Researcher: The target is a DUF302 domain-containing protein from a Pseudomonadota bacterium: MALCVANGASAQTVHGTLRDVTNLEIAVEPLDSDARACGQRMTDLTEAVKKGAEKAGFALDGYDYALYLRISSLPRQTDCFSSIDIEVRYVGNLPLPAYPNGNRVRAVLWSNGTIIISPRNQHGREVAAVVTLLVKGMVEDWIHDNSRQSAG

The starting design is a 78-residue minibinder: MERVYPRDRLVEYDEGGVLRLSPLVVVQGDDPDEVAIYALDDDDDLTELAVLDAEDAIRLGMFDPEDEPVDLAGYRIR

In silico complex, binder last:
Amino acid sequence: MALCVANGASAQTVHGTLRDVTNLEIAVEPLDSDARACGQRMTDLTEAVKKGAEKAGFALDGYDYALYLRISSLPRQTDCFSSIDIEVRYVGNLPLPAYPNGNRVRAVLWSNGTIIISPRNQHGREVAAVVTLLVKGMVEDWIHDNSRQSAG
Amino acid sequence: MERVYPRDRLVEYDEGGVLRLSPLVVVQGDDPDEVAIYALDDDDDLTELAVLDAEDAIRLGMFDPEDEPVDLAGYRIR
């Protein structure tokens, strides 16, 4: 029972969980009526996610990894609130103690998100812009995880 | 009797046509059914962005009522 917490440590080892990920299925959770009332469109969000991944060089035809977007929204008379959650997920077979030959699992390899509060009539555009920035953040972390430092 | 729930969560909000990014701070007063949503600026001043039903704020992941709140005394409200 040794607790060893590196408080404030600048761990050289960022997680490396995106190492060797070369393909991503794009998965945008269907929008509900609240999100649509806030001006959000499936096509705009899907395009924002796809463009970011394609620009970074990901192939979009794989099945083991997904770039997943979920949005929850609250429309008000003059403003909207949205919660954006974005993840890179692995879906595949992993050996587990109860299933040593593997079991189909879903693991989160990377995640980020934010809350957006803005005027109702421009909220959809601003959410799409923030999604674009979040994907760029994923790409930056992916580049870091795949840098020439092969800490192995 | 105000309970402050600073979170490791950020908020983007529109100010004059420009999105700003600040730490999110949630304050719950005597009415447990309401919370005030603040942005924390660089000077540790709180700028109120909205008042929401607590249930809505929880659903959006703005705070967890099971977290330990802190004292408001360290903040200035604008």

Where do they meet?

Modeller: The binder's second strand pairs with the target strand running through Thr114 to Ile117. Its fifth strand and first helix lie against a neighbouring target patch around Leu74, Arg76 and Phe81. Every structure and change in binding here is computed, not measured. Each mutant is compared with the template, the best design so far.

Researcher: Binder Leu24 grazes target Ile115, and Met62 rests on Phe81 and Ile115. What does L24M/M62F do to affinity?

Modeller: It lowers predicted affinity sharply. Both new side chains pack against Ile115, and Phe62 keeps Phe81, but binder Leu10 loses its backbone hydrogen bond to Thr114. The ring may crowd the paired strands, though either mutation could be responsible.

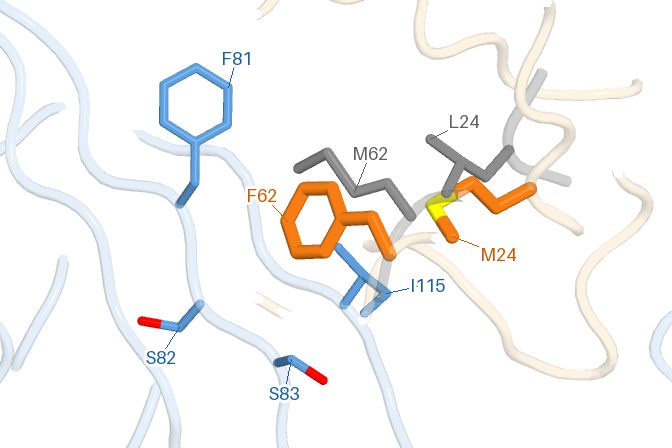
L24M/M62F beside target Phe81 and Ile115, with old side chains gray, new ones orange and the target blue. Dashes in these pictures mark polar contacts in a single prediction; only those that persist from model to model count as bonds in the text.

Researcher: Binder Asp56 touches target Leu74. Leu60 covers Ser72, Ser73, Leu74 and Ser83, with a backbone hydrogen bond to the last. What happens with D56Q/L60M?

Modeller: Modelled binding gets much weaker. Gln56 stays on Leu74, while Met60 leaves it for Phe81 and Ser82, and binder Leu19 loses Glu126. Branched leucine may fit this surface better than flexible methionine.

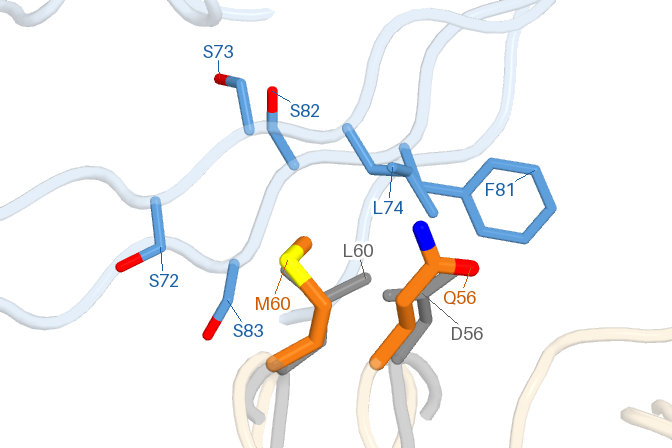
D56Q/L60M with target Ser72, Leu74, Phe81 and Ser83.

Researcher: Binder Arg9 forms a salt bridge with target Asp85. Glu12 pairs its backbone with Ile115 and Ile117 and lies across Ile116 and Val130. Where does R9H/E12S stand?

Modeller: Behind the template in predicted binding. His9 finds no lasting partner, and Ser12 keeps the backbone pairing but loses the packing. Serine is probably too short to cover those hydrophobic residues.

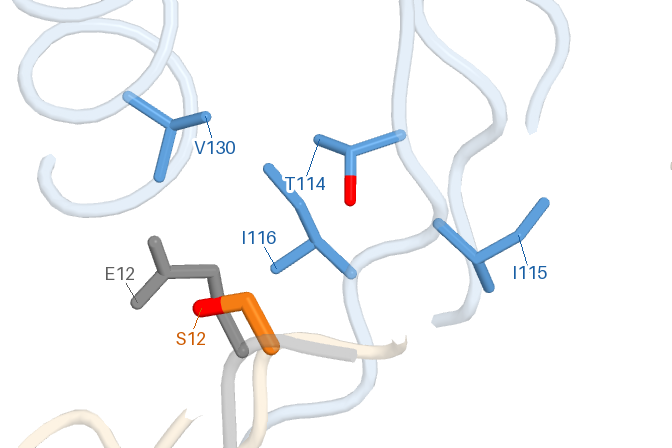
E12S near target Ile116 and Val130.

Researcher: Binder Tyr13 only brushes target Ile117, and Asp56 sits on Leu74. How does Y13R/D56A affect affinity?

Modeller: Expected affinity drops steeply. The binder cannot be placed reliably, so there are no trustworthy contacts to explain the drop.

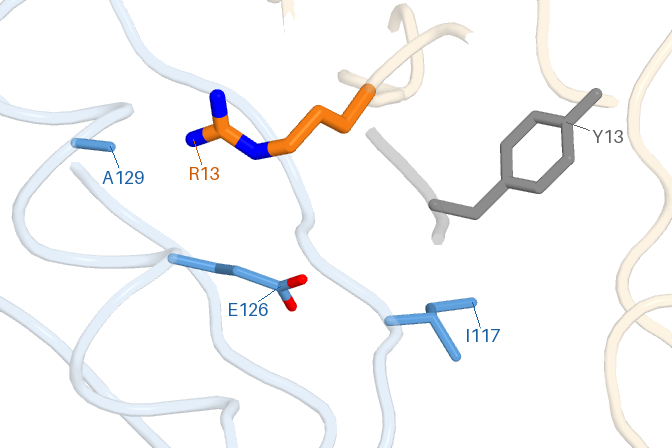
Y13R overlaid on the earlier design's pose, near target Ile117 and Glu126.

Researcher: Binder Ala50 and Leu52 both contact target Phe81, and Leu52 also meets Arg76. What if we go with A50G/L52M?

Modeller: Binding is predicted to weaken. Gly50 hardly reaches Phe81 and Met52 trades Arg76 for Leu74, although binder Ile37 picks up Phe81. Glycine removes a packing methyl group and may also loosen the strand.

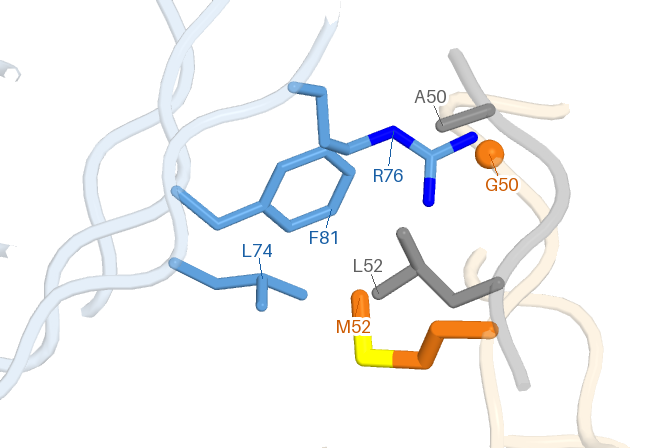
A50G/L52M around target Leu74, Arg76 and Phe81.

Researcher: Binder Arg9 pairs with target Asp85, and Val51 hydrogen-bonds to Arg76 through its backbone. How does R9N/V51E compare?

Modeller: It trails the template in the predictions. Glu51 keeps the backbone bond without forming a salt bridge, and Asn9 merely skims Ile115. Binder Val11 and Leu19 also lose packing, so the cost need not come from the missing charge pair.

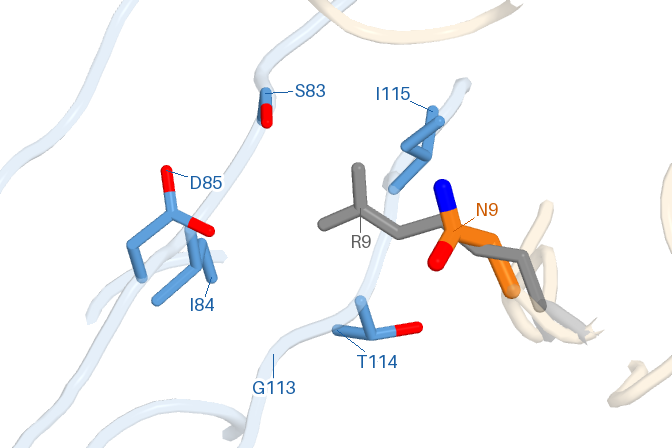
R9N near target Asp85 and Ile115.

Researcher: Binder Leu10 makes backbone hydrogen bonds to target Thr114 and Ile115, and Ala50 touches Phe81. What does L10E/A50L do to affinity?

Modeller: It greatly lowers the computed affinity, and no dependable pose emerges. Leucine might be too bulky at 50, or the new charge unwelcome at 10, but the contacts cannot say.

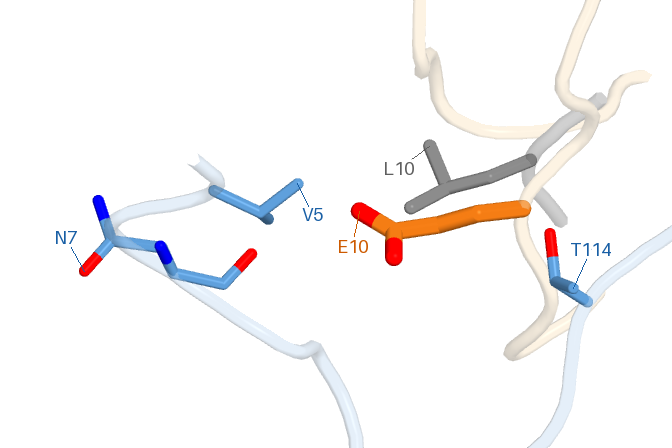
L10E with target Val5, Asn7 and Thr114.

Researcher: Binder Glu12 covers target Ile116 and Val130. Asp14 pairs with the Ile117 backbone, touches Ser118 and Pro119, hydrogen-bonds to Gln122 and sits near Glu126. What happens with E12H/D14L?

Modeller: Predicted binding improves, and this becomes the template. His12 keeps the strand pairing and packing and adds a hydrogen bond to Thr114. Leu14 gives up aspartate's hydrogen bonds but packs on Ser118, Pro119 and Gln122. Elsewhere, binder Asp56 gains a salt bridge to Arg76 and Leu60 reaches Phe81, while Leu19 loses Glu126. Removing negative charge near Glu126 plausibly helps, as may histidine's ring, but the credit belongs to the pair.

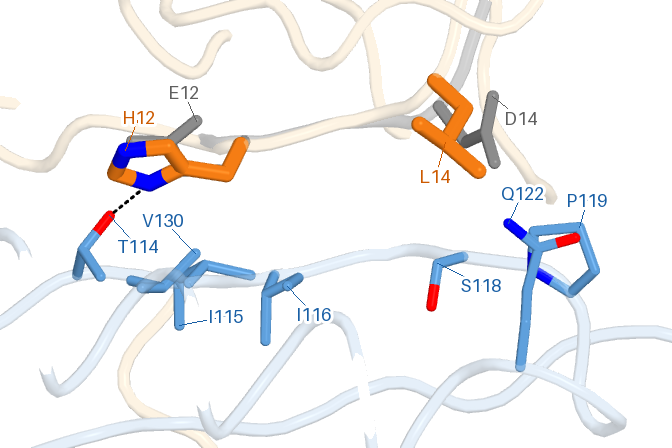
E12H/D14L along target Thr114, Ile116, Pro119, Gln122 and Val130.

Researcher: Binder Leu10 holds target Thr114 and Ile115 through its backbone, and Leu21 just grazes Thr114. Where does L10S/L21E stand?

Modeller: Ahead of the template in modelled binding, so both mutations join E12H/D14L in the new template. Ser10 retains the backbone bonds and adds another hydrogen bond to Thr114, while Glu21 makes no persistent contact. A small hydroxyl seems well suited to the neighbouring threonine, though Glu21 could contribute indirectly.

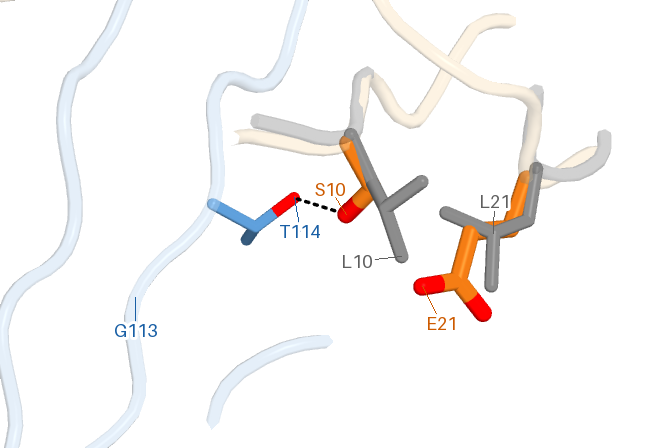
L10S/L21E beside target Gly113 and Thr114.

Researcher: In this template, binder Leu14 lies on target Ser118, Pro119, Gln122 and Glu126, and Leu52 on Leu74 and Phe81. How does L14Y/L52N affect affinity?

Modeller: Predicted affinity falls a long way. Tyr14 hydrogen-bonds to Glu126 but loses Gln122. Asn52 hydrogen-bonds to Arg76 but abandons both hydrophobic partners. The new bonds apparently cannot repay the lost packing.

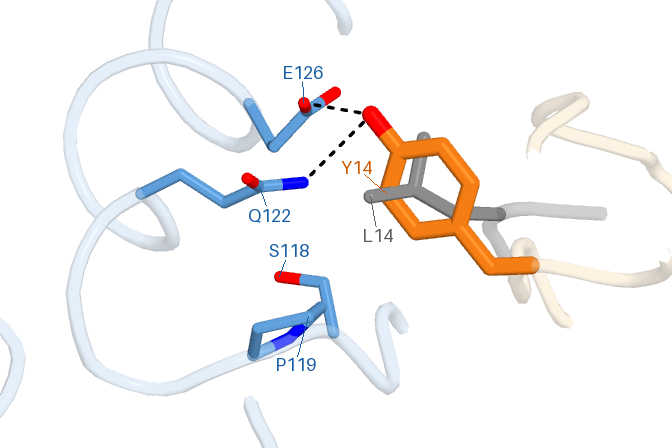
L14Y with target Ser118, Pro119, Gln122 and Glu126.

Researcher: Binder Tyr13 brushes target Ile117, and Glu48 has no regular partner. What happens with Y13F/E48R?

Modeller: Very little; expected binding is roughly unchanged, and the template stays. Phe13 still only brushes Ile117 and Arg48 engages nothing, which fits both being peripheral.

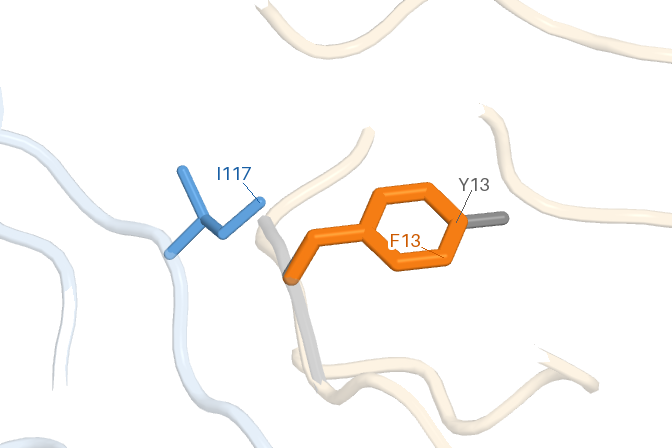
Y13F next to target Ile117.

Researcher: Binder Ser10 bonds to target Thr114 and Ile115, and Leu14 packs around Pro119. Where does S10L/L14D, restoring both starting residues, stand?

Modeller: Far behind the template, by prediction. Leu10 now packs on Ile115 and Ile117, Val11 takes over the backbone pairing, and Asp14 loses contact. Binder Arg9 also lets go of Ser83 and Asp85. The strand seems to slip out of register, suggesting that Ser10, Leu14 or both help align it.

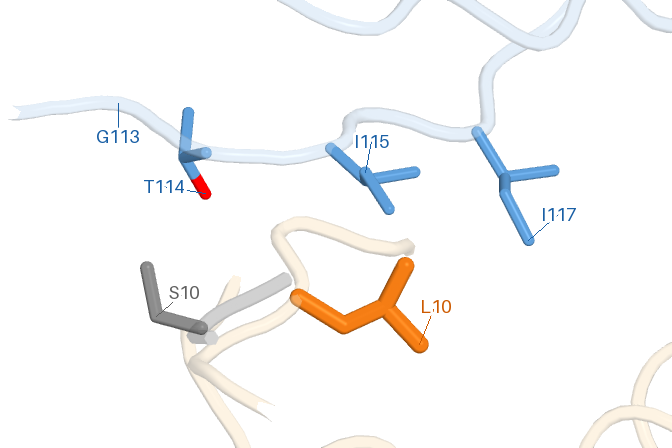
S10L with target Thr114, Ile115 and Ile117.

Researcher: Binder Leu52 rests on target Leu74 and Phe81, and Met62 on Phe81 and Ile115. What does L52F/M62H do to affinity?

Modeller: It cuts modelled affinity heavily. Phe52 keeps both partners and adds Arg76, and a few contacts appear elsewhere, but His62 loses both of methionine's partners and only skims Ser83. A polar ring probably suits that hydrophobic spot poorly, though Phe52 may share the blame.

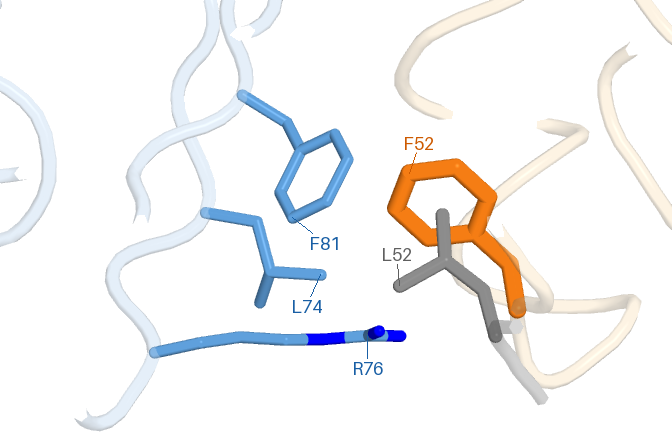
L52F among target Leu74, Arg76 and Phe81.

Researcher: Binder Arg9 bonds to target Ser83 and Asp85, and Leu49 packs against Ile117. What if we go with R9A/L49W?

Modeller: Predicted binding gets much weaker. Ala9 loses both interactions, while Trp49 stays on Ile117 and binder Val51 and Leu52 pick up Arg76. Tryptophan's bulk may shift the binder, but its effect cannot be separated from alanine's.

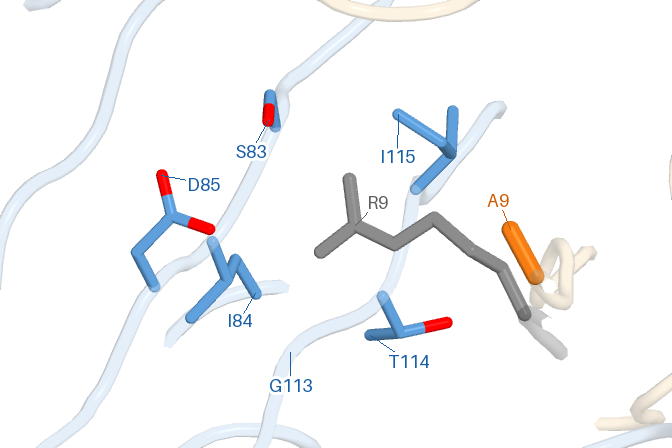
R9A near target Ser83 and Asp85.

Researcher: Binder Leu52 contacts target Leu74 and Phe81, while Arg59 has no stable contact. How does L52I/R59F compare?

Modeller: It is about level in computed binding, so the template stays. Ile52 keeps only Phe81, Phe59 settles on Ser72 and Leu74, and binder Leu60 loses Ser73. The gains and losses may cancel, with Leu74 simply covered from another position.

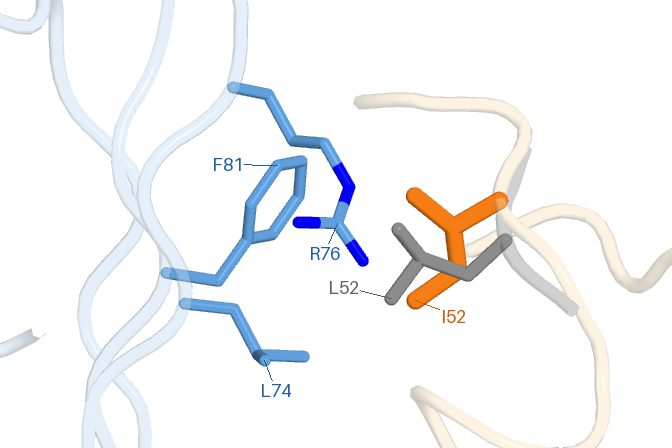
L52I with target Leu74, Arg76 and Phe81.

Researcher: Binder Leu19 lightly touches target Ile116, Glu126, Val130 and Leu133, and Met62 sits on Phe81 and Ile115. How does L19E/M62S affect affinity?

Modeller: It lowers expected affinity. Glu19 brings negative charge near Glu126, and Ser62 scarcely reaches Ile115. Binder His12 also loses its Thr114 hydrogen bond, and Leu14 part of its packing. Repulsion and lost hydrophobic cover are both plausible causes.

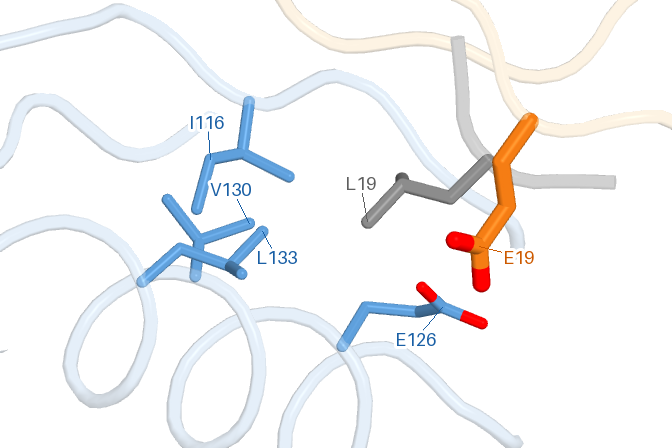
L19E facing target Ile116, Glu126, Val130 and Leu133.

Researcher: Binder Asp44 makes no consistent contact, while Leu60 spans target Ser72, Ser73, Leu74, Phe81 and Ser83. What happens with D44G/L60A?

Modeller: Binding weakens in the model. Gly44 remains uninvolved, and Ala60 keeps only Leu74, losing even the backbone bond to Ser83. Alanine likely leaves this surface underfilled, though glycine could also affect the fold.

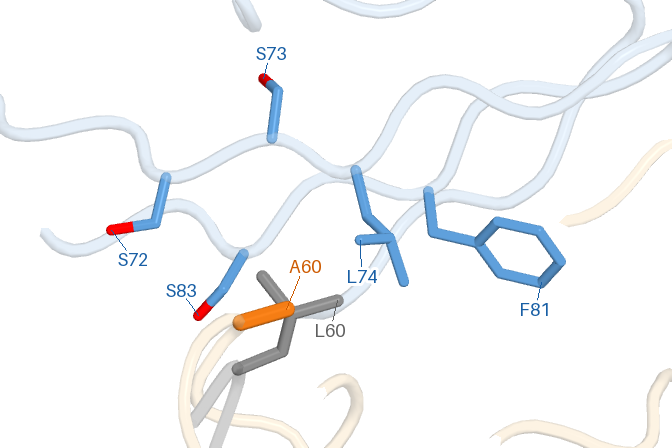
L60A with target Ser72, Ser73, Leu74, Phe81 and Ser83.

Researcher: Binder Ser10 hydrogen-bonds to target Thr114, and Ala50 touches Phe81. Where does S10F/A50Y stand?

Modeller: Behind the template in predicted binding. Phe10 keeps the backbone bonds but lacks serine's extra one. Tyr50 reaches Asp79 as well as Phe81, while binder Leu52 comes off Leu74. The lost hydroxyl or the added bulk could each explain it.

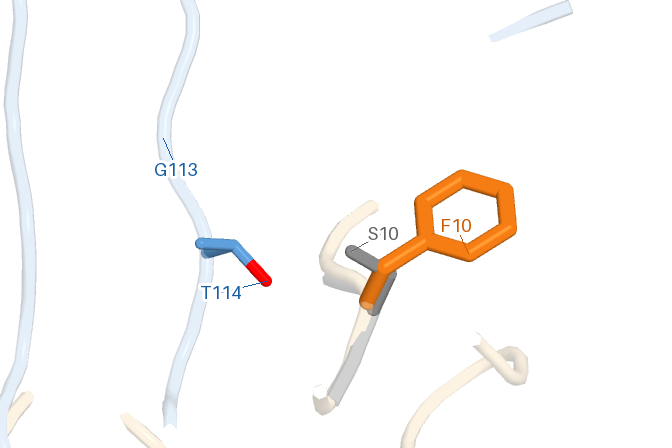
S10F beside target Gly113 and Thr114.

Researcher: Binder Arg9 engages target Ser83 and Asp85, and Tyr13 grazes Ile117. What does R9E/Y13F do to affinity?

Modeller: Nothing meaningful; predicted affinity holds steady, as does the template. Glu9 loses both interactions and only skims Ile115, while Phe13 grazes Ile117 as tyrosine does. The salt bridge therefore looks dispensable, and the other mutants at position 9 may owe their losses to the accompanying mutations.

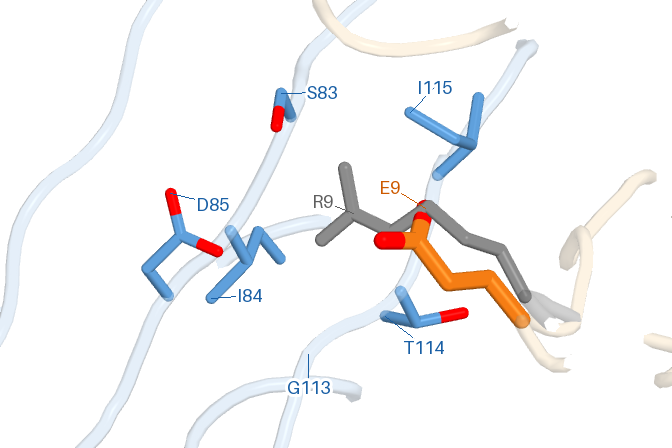
R9E near target Ser83, Asp85 and Ile115.

Researcher: Which design is best overall?

Modeller: The one carrying L10S/E12H/D14L/L21E, predicted to bind far better than the start, with a confidently modelled interface: MERVYPRDRSVHYLEGGVLRESPLVVVQGDDPDEVAIYALDDDDDLTELAVLDAEDAIRLGMFDPEDEPVDLAGYRIR

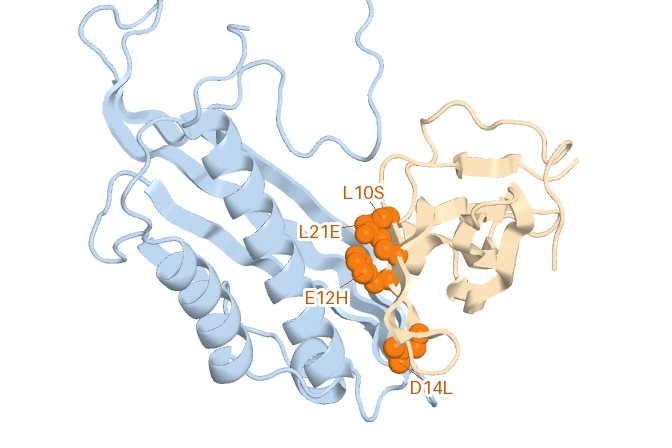
The final complex, with the target pale blue, the binder pale orange and side chains that differ from the start as orange spheres.

Researcher: What does this target want from a binder?

Modeller: The predictions favor a strand held in register against target Thr114 to Ile117. On the binder, that means a small hydrogen-bonding residue such as serine at 10, histidine at 12 to reach Thr114 and cover Ile116 and Val130, and uncharged leucine at 14 near Pro119 and Glu126. Val11 and Leu49 supply packing on Ile117.

Around target Leu74 and Phe81, they favor closely fitted hydrophobic side chains: alanine at 50, leucine or perhaps isoleucine at 52, leucine at 60 and methionine at 62, with Asp56 pairing with Arg76. Positions 9, 13, 48 and 59 tolerate some change.

They disfavor acids near target Glu126, polar replacements at 52 or 62, shrinking 12, 50 or 60, and bulkier residues at 49, 50 or 62. Because every mutant combines two mutations, these preferences for single positions remain inferences.